# Tuning a nanobody against a Microbulbifer lipoprotein

Target, a lipoprotein from Microbulbifer (possibly a single domain of it): MMVLTIGCAQHSDSSEIVINEVTGSGTDENKTEFCSDFTVSLESAEDFFRKAKPISLKQLHDEHDYLPCYSYGTASVGSKSCTWEIRAGNTAELKCGTTVQLFACDDCLPPQ

Starting nanobody, numbered sequentially rather than by an antibody scheme: QVQLVESGGGLVQAGGSLRLSCAASGFTLSDAEVWWYRQAPGKEREWVAAIDGGDGKTWYADSVKGRFTISRDNAKNTVYLQMNSLKPEDTAVYYCNVLAEIDEYLLEQYWGQGTQVTVSA

Every structure and outcome here is a model's prediction, not an experimental measurement.

## Round 1: E101->K + Q109->E

For the E101->K + Q109->E variant, binding to the target probably improves. Both positions lie in the binder's CDR3 loop, and 101 has no lasting contact before or after. Position 109 keeps its backbone hydrogen bond to target T98, while its hydrogen bond to target K95 becomes a salt bridge. That charge pairing is a plausible explanation, although the two changes are not separated. This variant becomes the reference, on which further changes are made.

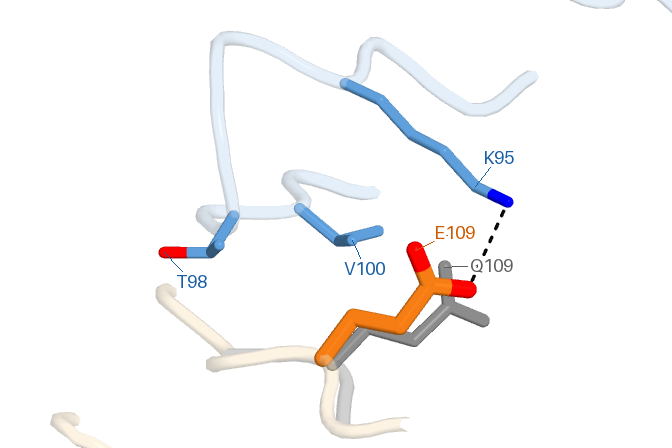
Q109->E beside target K95, T98 and V100, with the old side chain gray, the new one orange and target residues blue. Only one of the repeated predictions is pictured each time, with dashes for its possible hydrogen bonds; the text follows the consensus of the predictions, so the two can differ.

## Round 2: L107->G

As for L107->G, the binder ends up with far worse predicted binding. In CDR3, L107 nestles against a hydrophobic patch made of target L57, V100 and L102. Glycine keeps the backbone hydrogen bond to V100 but has no side chain to cover the patch, so the backbone pairing alone appears insufficient. Leucine stays.

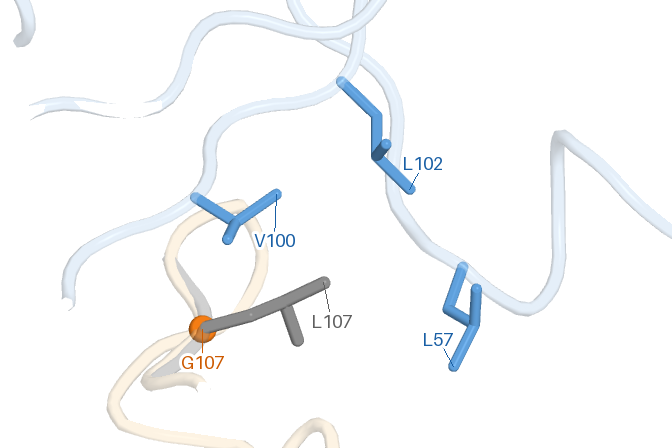
L107->G with target L57, V100 and L102.

## Round 3: L99->G

Against the target, L99->G makes for a much worse binder in the model. This CDR3 leucine rests against target V100, whereas glycine only grazes target L57. The same hydrophobic patch probably loses more of its cover, and glycine may also loosen the loop. The reference keeps L99.

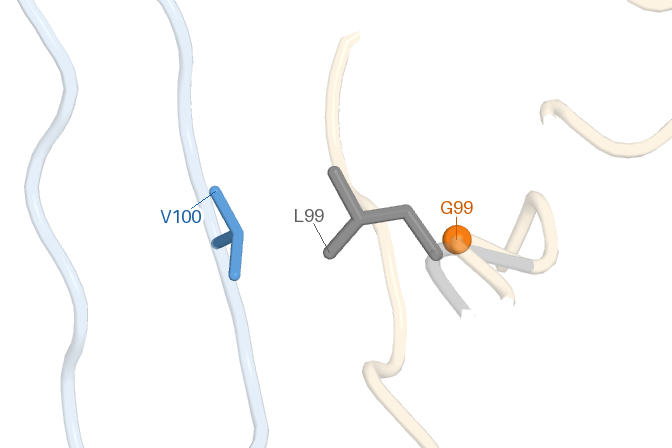
L99->G with target V100.

## Round 4: D52->V + L99->D

For the D52->V + L99->D variant, binding probably deteriorates sharply. In the reference, CDR2 residue D52 brushes target H61 and L99 lies against target V100. The variant cannot be placed reliably on the target, so its contacts are unknown. A charge beside valine is likely costly, but the change at 52 may contribute. Neither is kept.

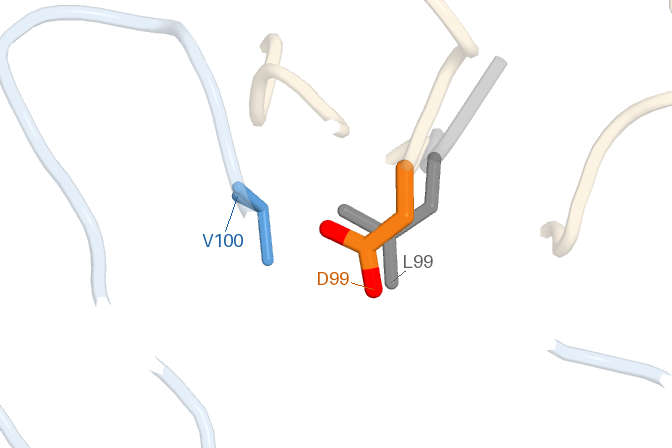
L99->D near target V100, with the variant laid onto the reference pose.

## Round 5: E104->L + L107->D

As for E104->L + L107->D, the binder is predicted to end up binding far worse. In CDR3, position 104 loses a faint contact with target S56, and D107 retains only the backbone bond to target V100. The pose shifts, bringing binder E109 against V100 and binder E46 near the like-charged target E29. The loss of hydrophobic packing echoes round 2, though two changes are involved here. Both are dropped.

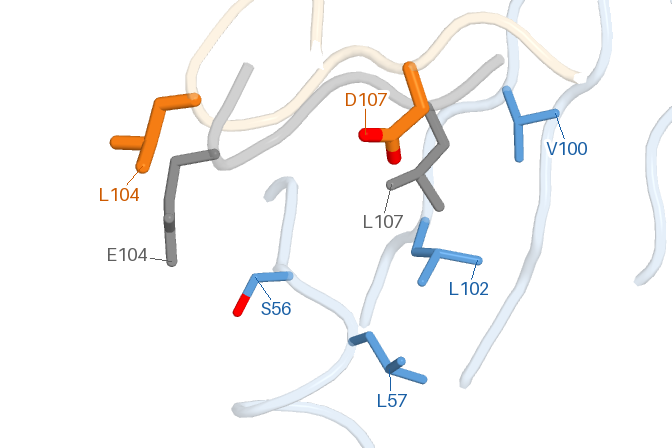
E104->L + L107->D with target S56, L57, V100 and L102.

## Round 6: E109->R

Against the target, E109->R is expected to make for a far worse binder. Arginine preserves the backbone bond to target T98 and finds a salt bridge with target E93, but it puts a positive charge beside target K95, glutamate's former partner. The new bridge apparently cannot offset turning that attraction into repulsion. E109 stays.

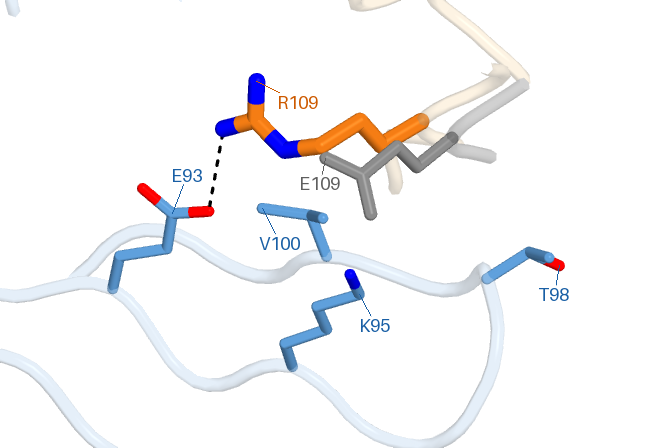
E109->R with target E93, K95, T98 and V100.

## Round 7: E33->K + L99->I

For the E33->K + L99->I variant, binding probably falls steeply. In CDR1, E33 lies against target L57 and hydrogen bonds to target H61, and lysine does neither. Isoleucine at 99, although hydrophobic, loses leucine's contact with target V100. Either loss could explain the result, and the reference stands.

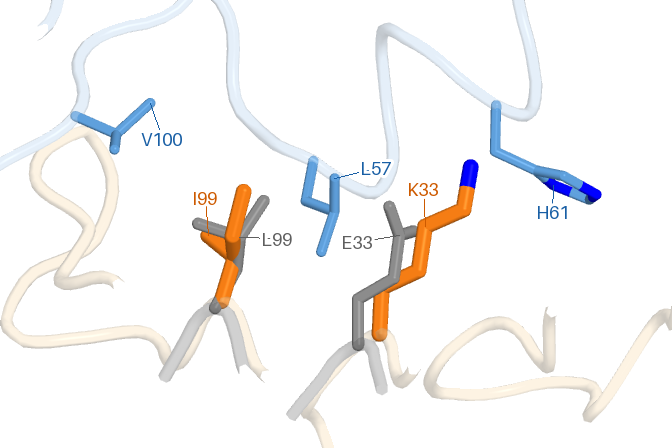
E33->K + L99->I with target L57, H61 and V100.

## Round 8: D52->S + K101->E

As for D52->S + K101->E, the modelled binder ends up binding about as well as before. Serine at 52 sits more snugly against target H61 than aspartate does, and position 101 goes from no steady contact to skimming target S56. Reversing one of round 1's changes at no evident cost hints that E109 mattered more there, unless serine compensates here. The pair is not adopted.

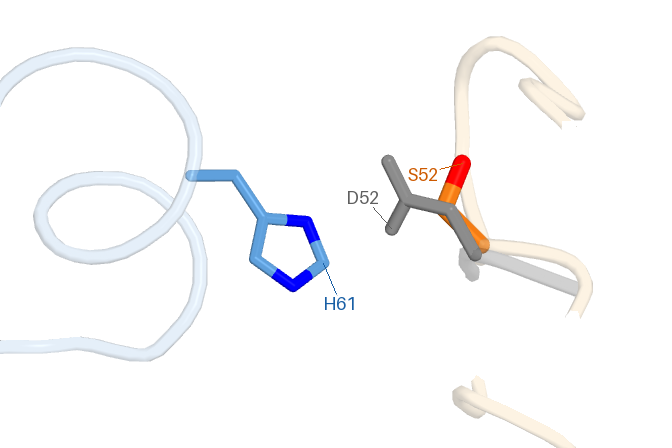
D52->S with target H61.

## Round 9: G54->D + E108->Q

Against the target, G54->D + E108->Q makes for a better predicted binder. In CDR2, D54 just reaches target K58, where glycine had no contact. In CDR3, Q108 keeps glutamate's packing and hydrogen bond with target T98 and adds a bond to that residue's backbone, plausibly because an amide can donate hydrogen bonds as well as accept them. Either change may help, and both enter the reference.

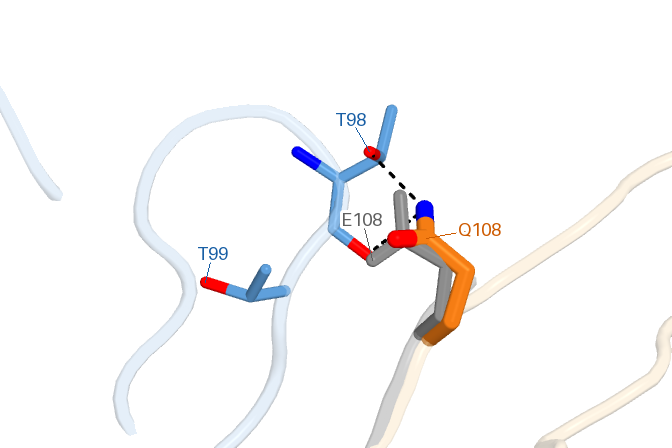
E108->Q with target T98 and T99.

## Round 10: L99->Y + Y105->D

For the L99->Y + Y105->D variant, binding probably deteriorates greatly. In this reference L99 only grazes target L57 and V100, and tyrosine presses more closely on V100. Meanwhile, CDR3 residue Y105 spreads across target H11, P54, I55 and S56, of which aspartate retains only P54. Losing the broad ring is a likely cost, though extra bulk at 99 may also hurt. Neither is kept.

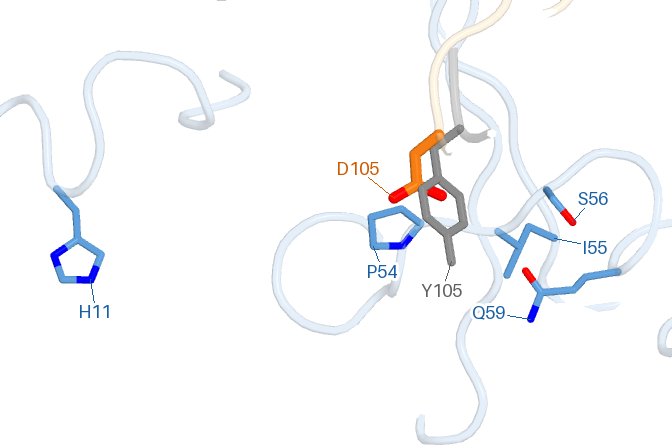
Y105->D with target H11, P54, I55, S56 and Q59.

## Round 11: E33->Y + E104->S

As for E33->Y + E104->S, computed binding ends up far weaker. Tyrosine at 33 still meets target L57 but gives up the packing and hydrogen bond with target H61, while position 104 stays in faint contact with target S56. The pose shifts, and a like-charge approach between binder D62 and target E29 disappears. As in round 7, losing H61 is a reasonable suspect, without being isolated. Both changes are discarded.

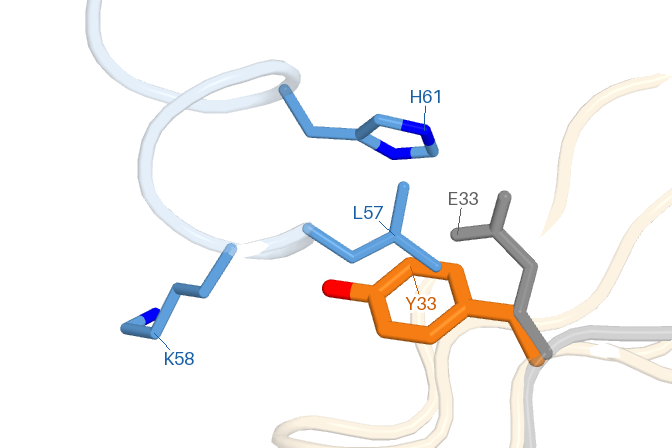
E33->Y with target L57, K58 and H61.

## Round 12: W59->K + Y105->N

Against the target, W59->K + Y105->N is predicted to make for a much worse binder. In CDR2, W59 leans on target H61, and lysine finds no stable partner. Asparagine at 105 keeps target P54 and bonds to the backbone of target S56, but covers less surface than tyrosine. Polar groups seem a poor substitute for at least one of these rings. The reference retains both.

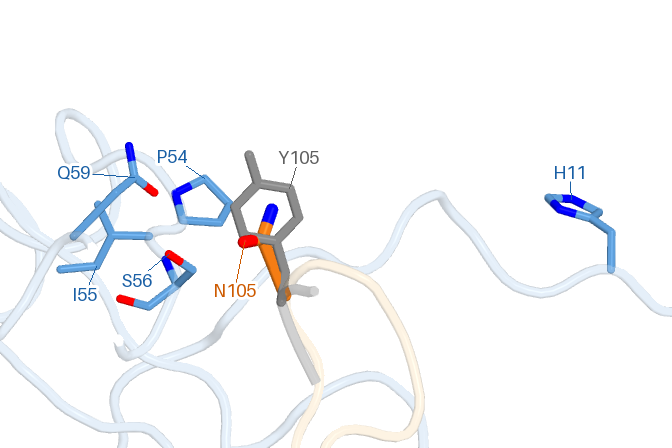
Y105->N with target H11, P54, I55, S56 and Q59.

## Round 13: D54->L + E104->I

For the D54->L + E104->I variant, binding probably weakens drastically. Leucine at 54 makes fuller contact with target K58, and isoleucine at 104 brushes target S56 just as glutamate does. These contacts do not explain the drop, though replacing two acids with greasy side chains may disturb electrostatics or solvation. The reference is unchanged.

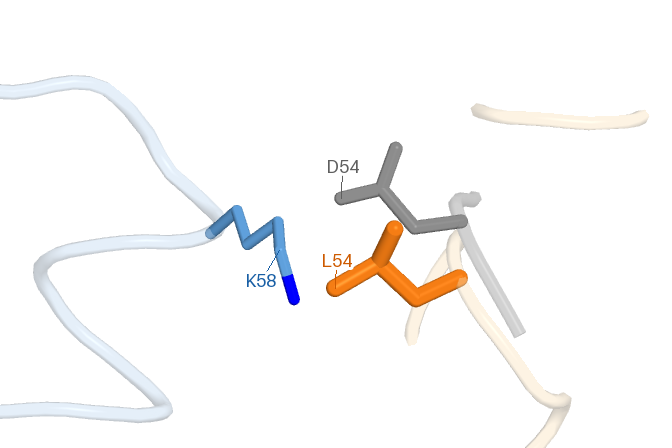
D54->L with target K58.

## Round 14: D103->F

As for D103->F, the binder ends up binding worse in the prediction. This CDR3 aspartate has only a glancing contact with target H11, and phenylalanine makes no steady contact. So small a difference hardly explains the result; an effect on loop shape is possible. D103 stays.

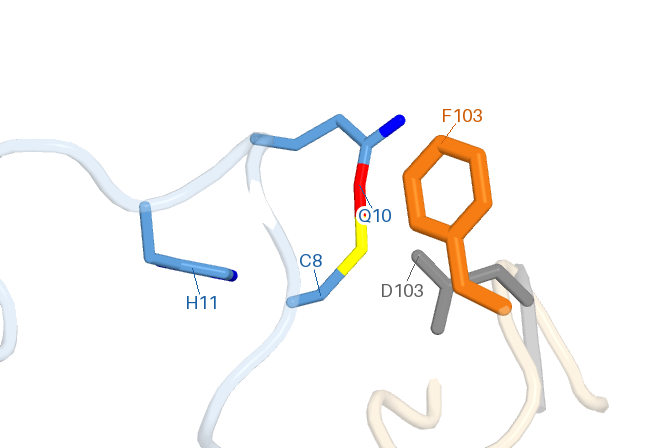
D103->F with target C8, Q10 and H11.

## Round 15: E109->D

Against the target, E109->D makes for a worse modelled binder. Aspartate keeps the salt bridge to target K95 and the backbone bond to target T98, and sits against both. Elsewhere, binder D54 gains a salt bridge with target K58 but approaches target D62, and binder L107 loses target L57. The shorter acid may reach its partner at the expense of the fit nearby. Glutamate is retained.

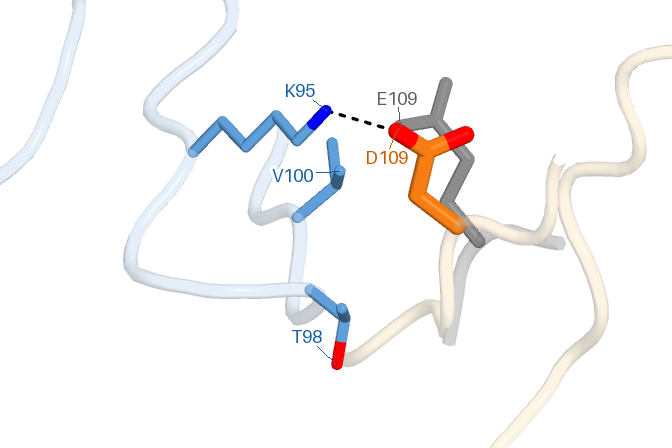
E109->D with target K95, T98 and V100.

## Round 16: E33->D

For the E33->D variant, binding probably deteriorates. Aspartate still contacts target L57 and hydrogen bonds to target H61, but neither it nor binder W59 now packs against that histidine. Binder D62 also moves away from target E29. Since the charge at 33 is conserved, glutamate's length seems to matter, and the reference keeps it.

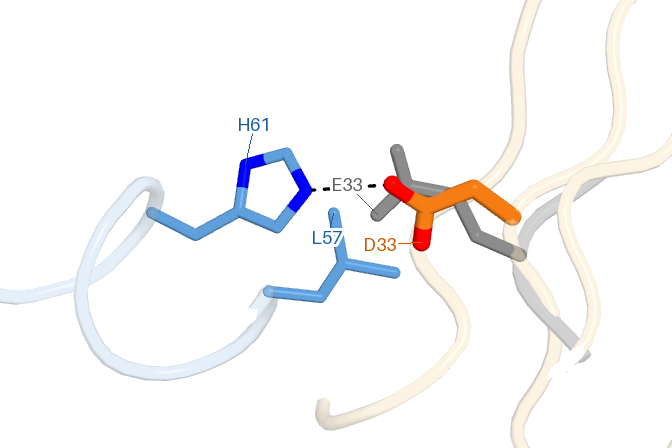
E33->D with target L57 and H61.

## Round 17: D103->S + L106->M

As for D103->S + L106->M, expected binding ends up about where it was. Serine lets go of the faint contact with target H11, and methionine in CDR3 lies against target Q101 as leucine does. This suggests that round 14 reflects the arrival of phenylalanine more than the loss of aspartate. Neither change is carried forward.

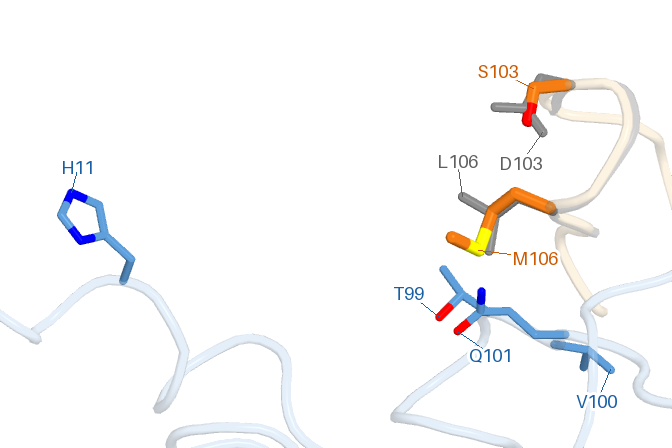
D103->S + L106->M with target H11, T99, V100 and Q101.

## Round 18: E109->T

Against the target, E109->T makes for a worse binder by prediction. Threonine keeps the backbone bond to target T98 and settles against T98 and V100, but cannot form the salt bridge to target K95. The added packing apparently does not replace the charge pair. E109 remains.

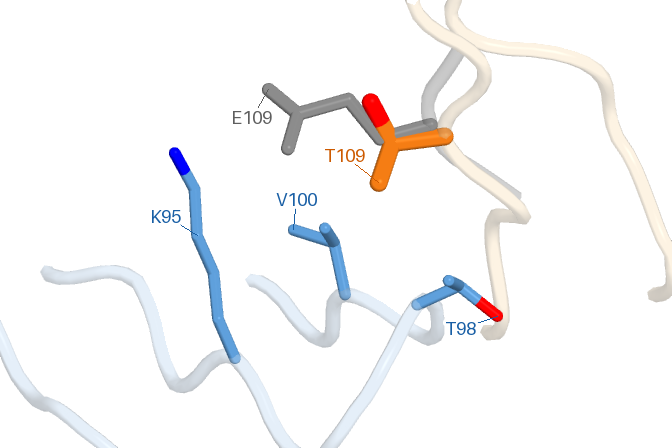
E109->T with target K95, T98 and V100.

## Round 19: K57->R

For the K57->R variant, binding to the target probably improves. This CDR2 lysine has no lasting contact, whereas arginine hydrogen bonds to the backbone of target H61. Its longer reach and multiple donors likely allow the bond, which seems to outweigh a new like-charge approach between binder D55 and target D62. The change is kept.

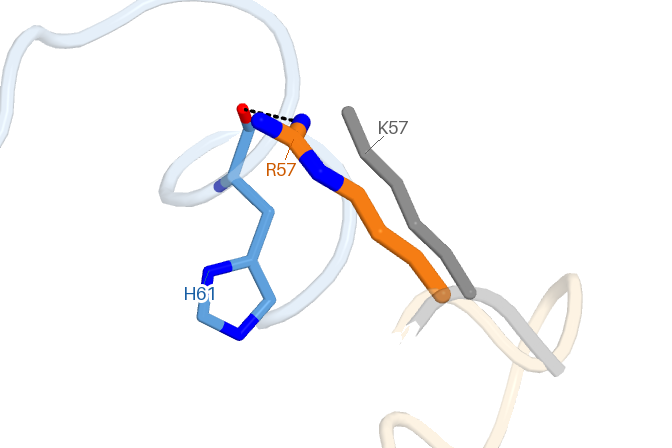
K57->R with target H61.

## The final design

The best design overall is that of round 19, carrying G54->D + K57->R + E101->K + E108->Q + Q109->E. It is predicted to bind far better than the start, with a confidently modelled interface.

Final sequence: QVQLVESGGGLVQAGGSLRLSCAASGFTLSDAEVWWYRQAPGKEREWVAAIDGDDGRTWYADSVKGRFTISRDNAKNTVYLQMNSLKPEDTAVYYCNVLAKIDEYLLQEYWGQGTQVTVSA

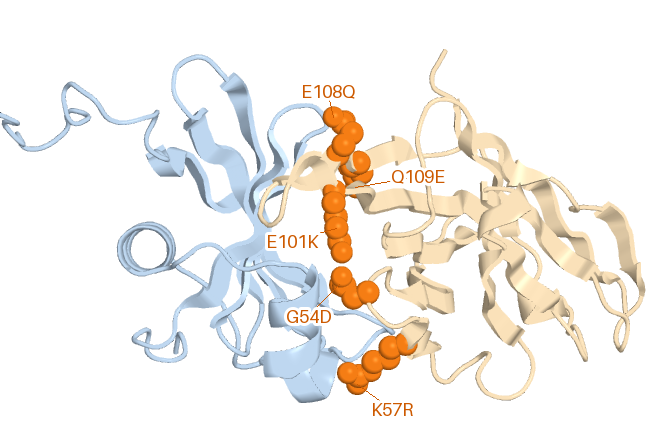
The final complex, with the target pale blue, the binder pale orange and side chains that differ from the start as orange spheres.

## What this target wants from a binder

The predictions favor a CDR3 whose backbone pairs with target T98 and V100, through binder positions 109 and 107. Leucines at 107 and 99 suit the hydrophobic surface around target V100. At 109, glutamate offers the charge and length that suit target K95, outperforming aspartate, threonine and especially arginine. Glutamine at 108, bonding to target T98, and tyrosine at 105, covering target P54 to S56, also look favorable, though that evidence comes from paired changes.

Around target H61, the predictions favor glutamate at binder position 33 and arginine at 57, and probably tryptophan at 59. Binder positions 52, 101, 103 and 106 appear to tolerate some substitutions.

They argue against stripping the side chains from binder L99 or L107, placing a positive charge beside target K95, or shortening either key glutamate. Variants with aspartate at 99 or 107, or with large hydrophobic residues at the peripheral positions 54, 103 and 104, also fare poorly in the model.